Student: The target is a Deinococcus VapC family toxin from a type II toxin-antitoxin system: MSVLYLDSSALAKLYLRENEAQRQQVMALADAADEVASSAIAFTEVASAFSRNFHEARLSETQYWEHFNDFEQDWQSVTQIAVAPLVSSRASQLLKAQARLRAMDAIHLASALIVREAQPLLFLSFDDELNGVAQKLMPEAMA

The starting design is a 72-residue minibinder: MKVEVEAFGYEMHGKIIAFAIISRTDEETGLVTQKTHRIAIDSKAKSEEELERQIEELRKKALEIGKLLAAQ

Predicted structure:
């Protein structure tokens, strides 16, 4: 049973329509996977990106509601990894080892690494710094 | 594997919204995964008492759906 793990940057590409090639990549990988997973924090991170785009006038109010509604519907199909002690402890270890890693990125990496121990996993992000760390920790899982 | 189902309901901007949260805990590792199921209706309540009753009714519906989903 294969898992596609999306961080918030990859998840947001489905709904913000900023880069069609990236959006099509996410769609193709999600269609091929048995399960799509992310961190529970990804909902709020995507909501933050929507809010920013709306307030900076890159989304009309109608576009905001249409695309955010699509996201909310699809989110029900996403397996959310809770930020429980297993994940937060692993994330803290990653932060200690990686000087420039941000807390939210560490939560994503910890979540993906833990799932990978039990299931085949592909990891997709469009954040270069996160991908740099992910490449070192799980090179075989990079999408 | 431990499975728990919770449900919450509330009113916001003329809508009644309820969520079911299905949580699965791997007892060997402590990993927790979740799925959420959302339902919403337009509020048509004519009193605060009727609104509270409608919220509780939708919350119970969400809980029932959540339990069915958890059994899969």
């Amino acid at each position: 049973m294969s898992v596609l793990y999306l961080d918030s940057s990859a998840l947001a590409k489905l709904y913000l329509r900023e880069n069609e090639a990236q959006r099509q990549q996410v769609m193709a990988l999600a269609d091929a996977a048995d399960e799509v997973a992310s961190s529970a924090i990804a909902f709020t991170e995507v909501a933050s990106a929507f809010s920013r785009n709306f307030h900076e006038a890159r989304l009309s109010e109608t576009q905001y509601w249409e695309h955010f509604n699509d996201f909310e519907q699809d989110w029900q199909s996403v397996t959310q990894i809770a930020v429980a002690p297993l994940v937060s402890s692993r994330a803290s270890q990653l932060l200690k080892a990686q000087a420039r890693l941000r807390a939210m990125d560490a939560i994503h990496l910890a979540s993906a690494l833990i799932v990978r121990e039990a299931q085949p996993l592909l990891f997709l992000s469009f954040d270069d710094e996160l991908n740099g760390v992910a490449q070192k920790l799980m090179p075989e899982a990079m999408a | 594997m431990k499975v728990e189902v919770e449900a919450f309901g509330y009113e916001m901007h003329g809508k009644i919204i309820a969520f079911a949260i299905i949580s699965r805990t791997d007892e060997e590792t402590g990993l927790v995964t979740q799925k959420t199921h959302r339902i919403a209706i337009d509020s048509k309540a004519k009193s605060e008492e009727e609104l509270e009753r409608q919220i509780e009714e939708l919350r119970k519906k969400a809980l029932e759906i959540g339990k069915l989903l958890a059994a899969q």

Where do they meet?

Tutor: The binder's third strand pairs with a target strand, making backbone hydrogen bonds from V32 to target A82 and from Q34 to target Q80. Target helices flank this strand, offering hydrophobic L86 and I114 at one end and a more polar stretch, W65 to S77, at the other. All the structures, gains, losses and neutral effects here are computed rather than measured.

Student: Binder A40, in the third strand, has no stable target contact. Does A40E bind more tightly?

Tutor: No, predicted binding is essentially unchanged. The glutamate finds no lasting partner either, so the starting design remains the parent sequence.

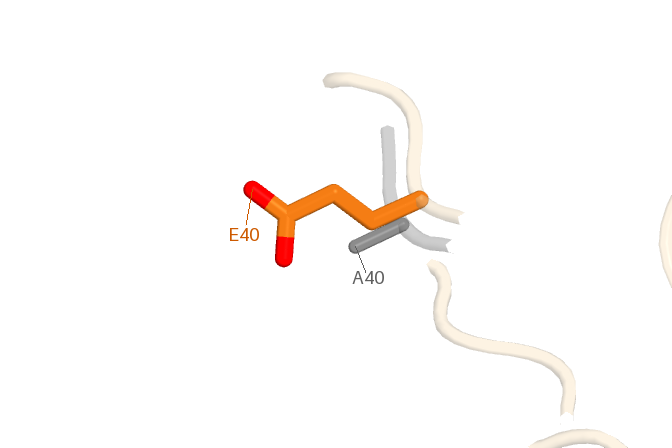
Binder edit A40E, with the old side chain gray and the new one orange; target residues, blue in close-ups, are too distant to appear. In every panel, a dashed line is a polar contact in that particular model; the text goes by what most predictions agree on, which may be fewer bonds.

Student: Binder L31 rests against target L86 and I114. Would L31Q lose grip?

Tutor: Yes, its predicted grip loosens greatly, and no reliable pose emerges. A polar amide probably suits this hydrophobic patch poorly.

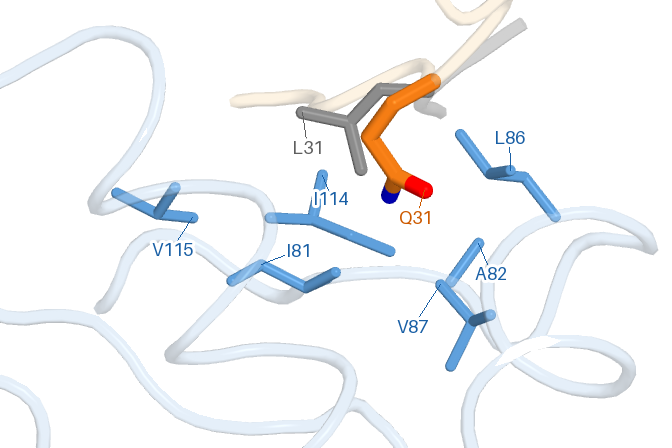
L31Q beside target I81, L86, V87, I114 and V115.

Student: Binder T36 hydrogen-bonds to target Q80. Is T36Y deleterious?

Tutor: Yes, it is predicted to be. Tyrosine lies against Q80 without the hydrogen bond, while binder H13 and R38 gain packing against target W65 and Q76, respectively. The ring may be too bulky here.

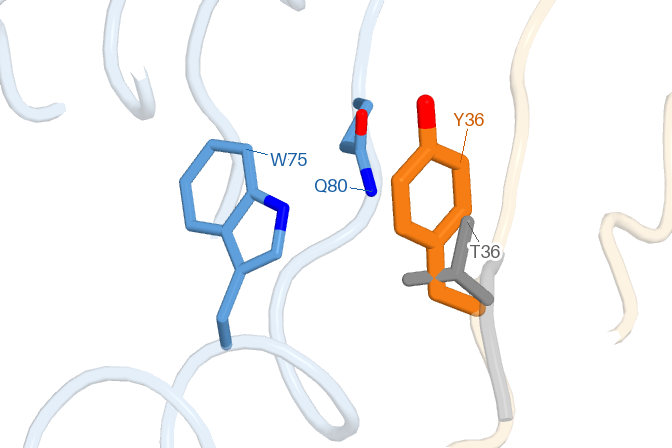
T36Y with target W75 and Q80.

Student: Back at the leucine touching target L86 and I114, does L31F bind more tightly?

Tutor: No, computed binding is about the same, and leucine stays. Phenylalanine keeps both contacts and adds target I81, V87 and V115. The patch seems to accept a larger hydrophobic group without rewarding it.

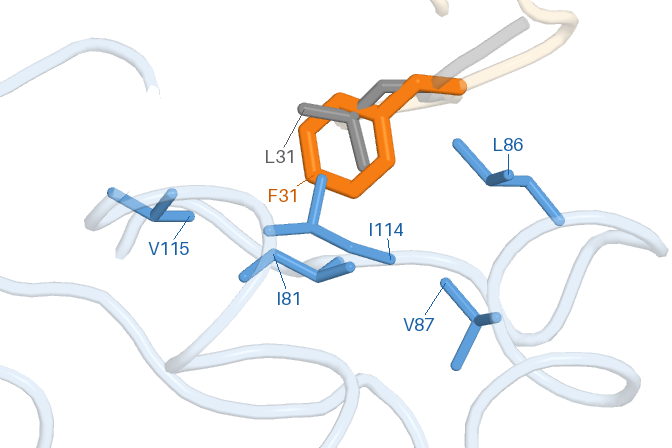
L31F among target I81, L86, V87, I114 and V115.

Student: Binder V32 contacts target A82, K35 lies along target S77, V78 and T79, and T36 bonds to target Q80. Would V32G+K35D+T36Y lose grip?

Tutor: Yes, the modelled grip is far looser, with no dependable placement. T36Y is already unfavorable alone, and glycine and aspartate are poor strand formers that may disturb the pairing. Their shares cannot be separated.

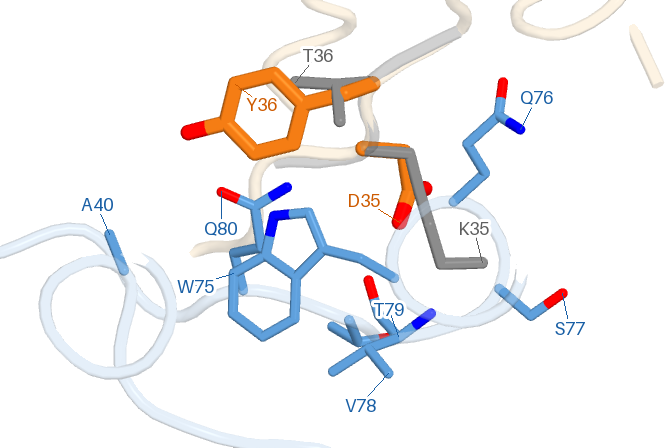
T36Y and K35D laid onto the parent's pose, near target W75 through Q80.

Student: Binder H13 in a loop, I17 in the second strand and A40 all lack stable target contacts. Does H13P+I17V+A40E bind more tightly?

Tutor: Yes, tighter binding is predicted, and this becomes the parent sequence. Binder P13 and M12 now meet target W65, F19 meets target E72, and Q34 packs against target Q80. Binder K35 loses target S77, and T36 loses its hydrogen bond. Proline may shape the loop to fit W65, but this step does not isolate it.

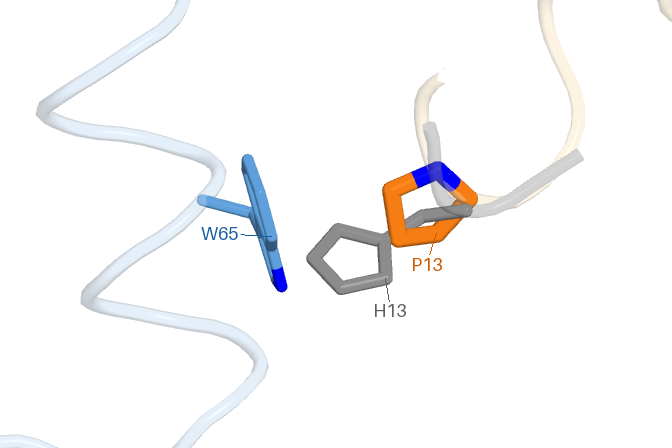
H13P beside target W65, with the old binder laid onto the new pose.

Student: Binder T33, in the third strand, sits against target T79. Is T33S deleterious?

Tutor: Yes, predicted binding weakens. Serine only grazes target T79, Q80 and I81. The two contacts lost in the previous step return, but binder M12, P13 and F19 lose their packing. Threonine's branched side chain probably helps hold the strand in position.

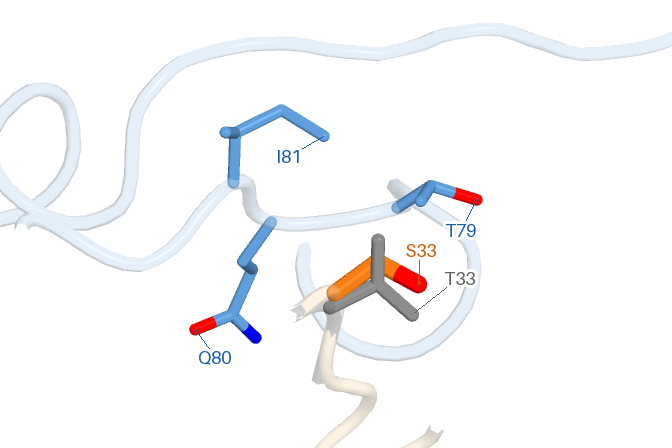
T33S with target T79, Q80 and I81.

Student: Binder Y10, in the first strand, hydrogen-bonds to target E72, Q34 pairs with target Q80, and K35 touches target V78 and T79. Does Y10F+Q34E+K35L bind more tightly?

Tutor: No, computed binding is far weaker, without a trustworthy pose. Phenylalanine lacks the hydroxyl for E72, and the other edits make the binder more negative, which may disfavor approach to that glutamate. Any of the three could contribute.

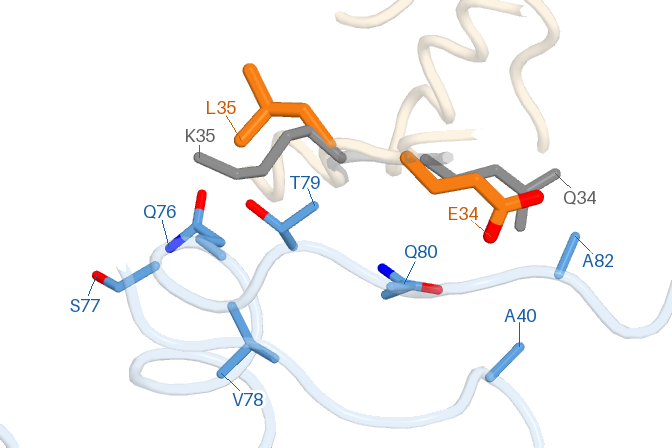
Q34E and K35L laid onto the parent's pose, near target Q76 through Q80 and A82.

Student: Binder E52, in the helix, has no persistent target contact. Would E52Q lose grip?

Tutor: No, its expected grip stays about the same, probably because glutamine does not engage the target either. The edit is not kept.

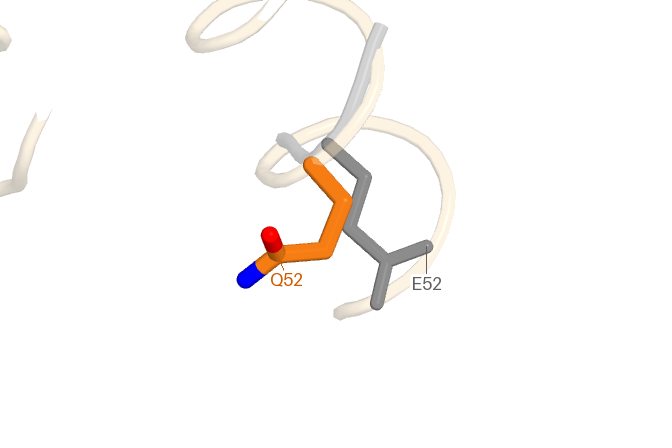
E52Q, with no target residue near enough to draw.

Student: Binder Q34 has both packing and a backbone hydrogen bond with target Q80. Is Q34M deleterious?

Tutor: No, it is predicted to be advantageous, and it joins the parent sequence. Methionine preserves both interactions and also reaches target A82. A flexible, nonpolar side chain plausibly covers that alanine better than an amide does.

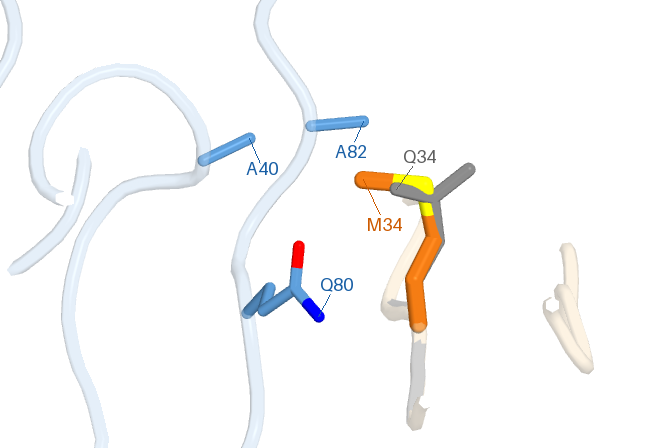
Q34M with target A40, Q80 and A82.

Student: Binder Y10 bonds to target E72, L31 touches target L86 and I114, and K35 touches target V78 and T79. Does Y10G+L31V+K35Q bind more tightly?

Tutor: No, modelled binding is much weaker. Glycine loses E72, valine retains only I114, and glutamine merely skims target Q76 through Q80. Binder R38 also loses its salt bridge to E72 and its packing against Q76, although binder T36 and H37 gain hydrogen bonds. Several supports seem to weaken together.

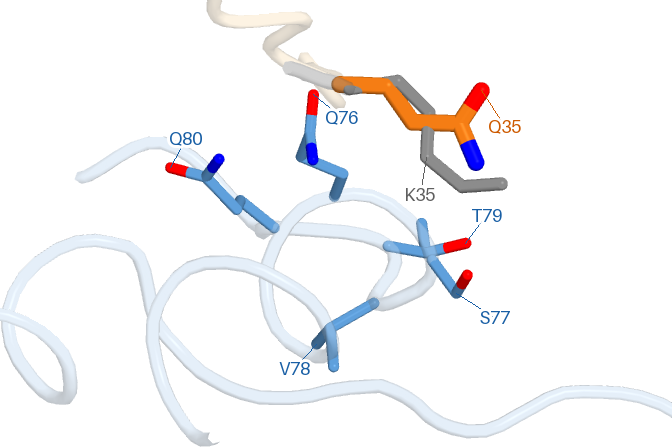
K35Q alongside target Q76 through Q80.

Student: Binder L31 and K35 have those same contacts in the parent, while third-strand R38 touches target E72 and Q76, with a salt bridge to the first and a backbone hydrogen bond to the second. Would L31I+K35L+R38H lose grip?

Tutor: Yes, the predicted loss is large, and no convincing complex forms. Histidine is shorter and mostly neutral, so it probably cannot replace the salt bridge. But K35L also appears in an earlier large loss, and L31I is not isolated.

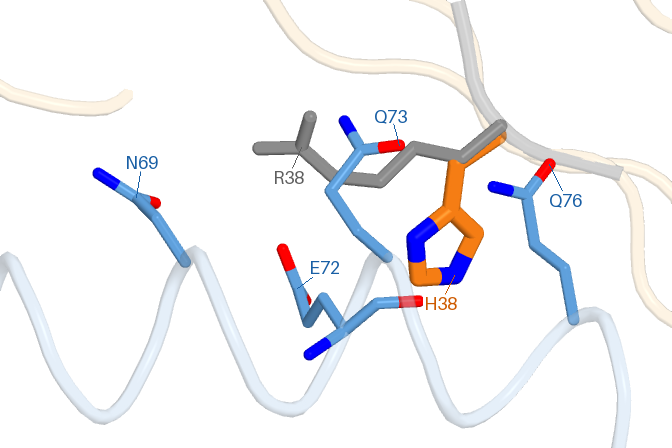
R38H laid onto the parent's pose, near target N69, E72, Q73 and Q76.

Student: Binder T36 now only brushes target W75, Q76 and Q80. Is T36F deleterious?

Tutor: Yes, computed binding falls, even though phenylalanine packs against W75 and Q80. Together with T36Y, this suggests that aromatic rings fit poorly here, whatever contact they add.

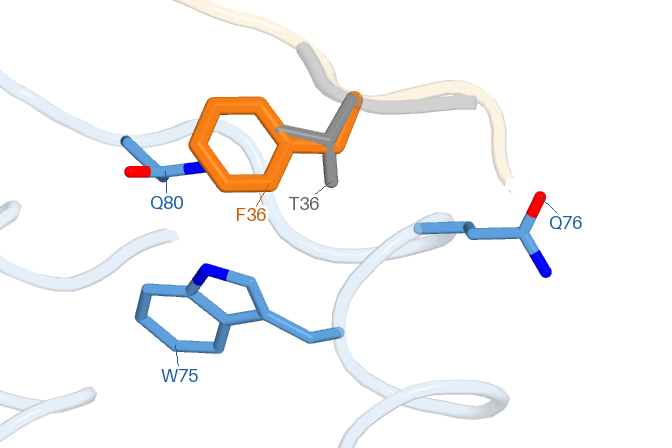
T36F with target W75, Q76 and Q80.

Student: Binder P13 touches target W65, M34 touches target Q80 and A82, and T36 makes only those glancing contacts. Does P13T+M34Y+T36M bind more tightly?

Tutor: No, far weaker binding is predicted. Y34 keeps the old contacts and adds target A40, and M36 remains marginal. Binder T13 and M12 lose W65, Y10 loses its bond to target E72, and R38 loses packing against target Q76. Removing proline may release the loop, though the other edits could matter too.

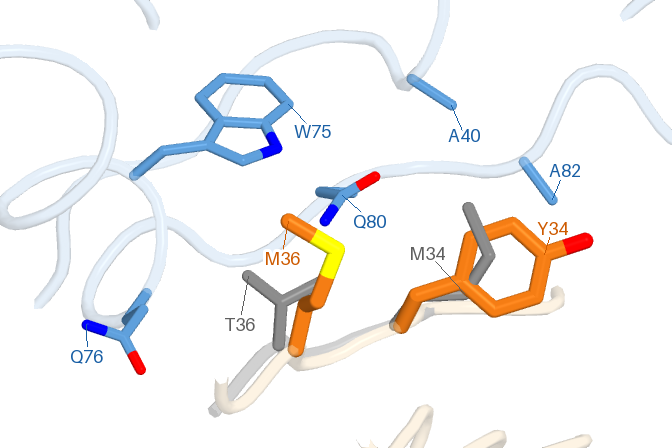
M34Y and T36M with target A40, W75, Q76, Q80 and A82.

Student: Binder T29, in a loop, lightly touches target L86. Would T29L lose grip?

Tutor: Yes, its modelled grip loosens. Leucine still only grazes L86. Binder Y10, M12 and L31 lose target E72, W65 and L86, respectively, while T36 and H37 gain hydrogen bonds to target Q80 and Q76. The binder may shift as a whole, but the local contact does not explain why.

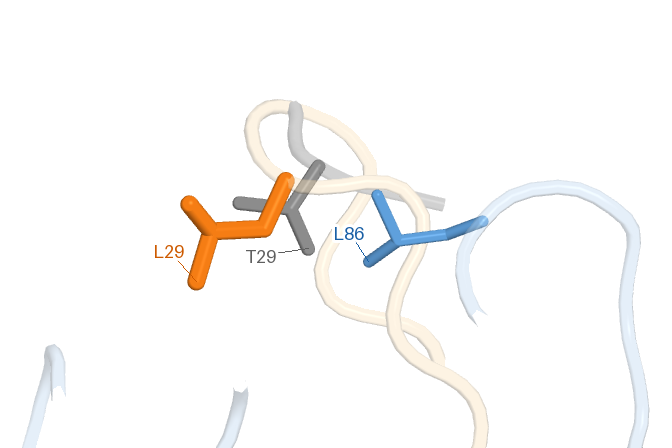
T29L beside target L86.

Student: Binder F19, in the second strand, has no stable target contact in the current parent. Is F19M deleterious?

Tutor: No, it is computed to be advantageous, and it is kept. Methionine only brushes target E72, too little contact to explain the gain.

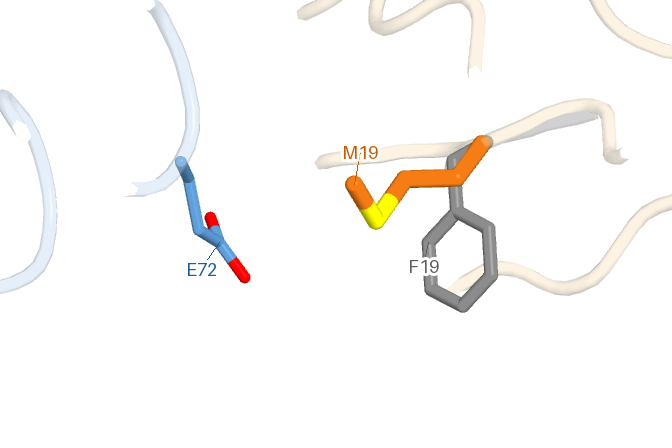
F19M near target E72.

Student: Which design is best overall?

Tutor: The one carrying H13P+I17V+F19M+Q34M+A40E, predicted to bind far better than the start: MKVEVEAFGYEMPGKIVAMAIISRTDEETGLVTMKTHRIEIDSKAKSEEELERQIEELRKKALEIGKLLAAQ

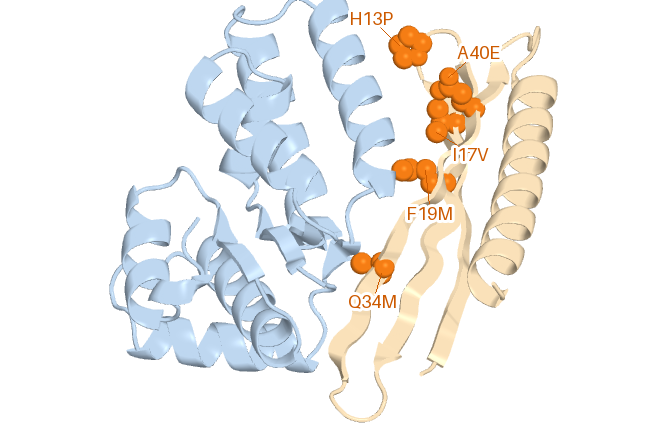
The final complex, with the target pale blue, the binder pale orange and side chains that differ from the start as orange spheres.

Student: What does this target want from a binder?

Tutor: The predictions favor a paired strand, with backbone bonds from binder V32 and M34 to target A82 and Q80. Along it, they favor leucine or phenylalanine at 31 for target L86 and I114, threonine over serine at 33 for target T79, and methionine over glutamine at 34.

On the target helix, the best model places binder M12 and P13 against W65, a hydrogen bond from binder K15 to N69, and binder Y10's hydroxyl and R38's positive charge at E72. Binder K35 lies along target V78 and T79. Keeping Y10, P13, K35 and R38 looks prudent, though each is changed only alongside other edits. Methionine is preferred at binder position 19, for unclear reasons.

The predictions disfavor polar glutamine at binder position 31, aromatic rings at 36, leucine at 29 and, less certainly, poor strand formers in the pairing strand. Extra contact alone does not ensure better predicted binding.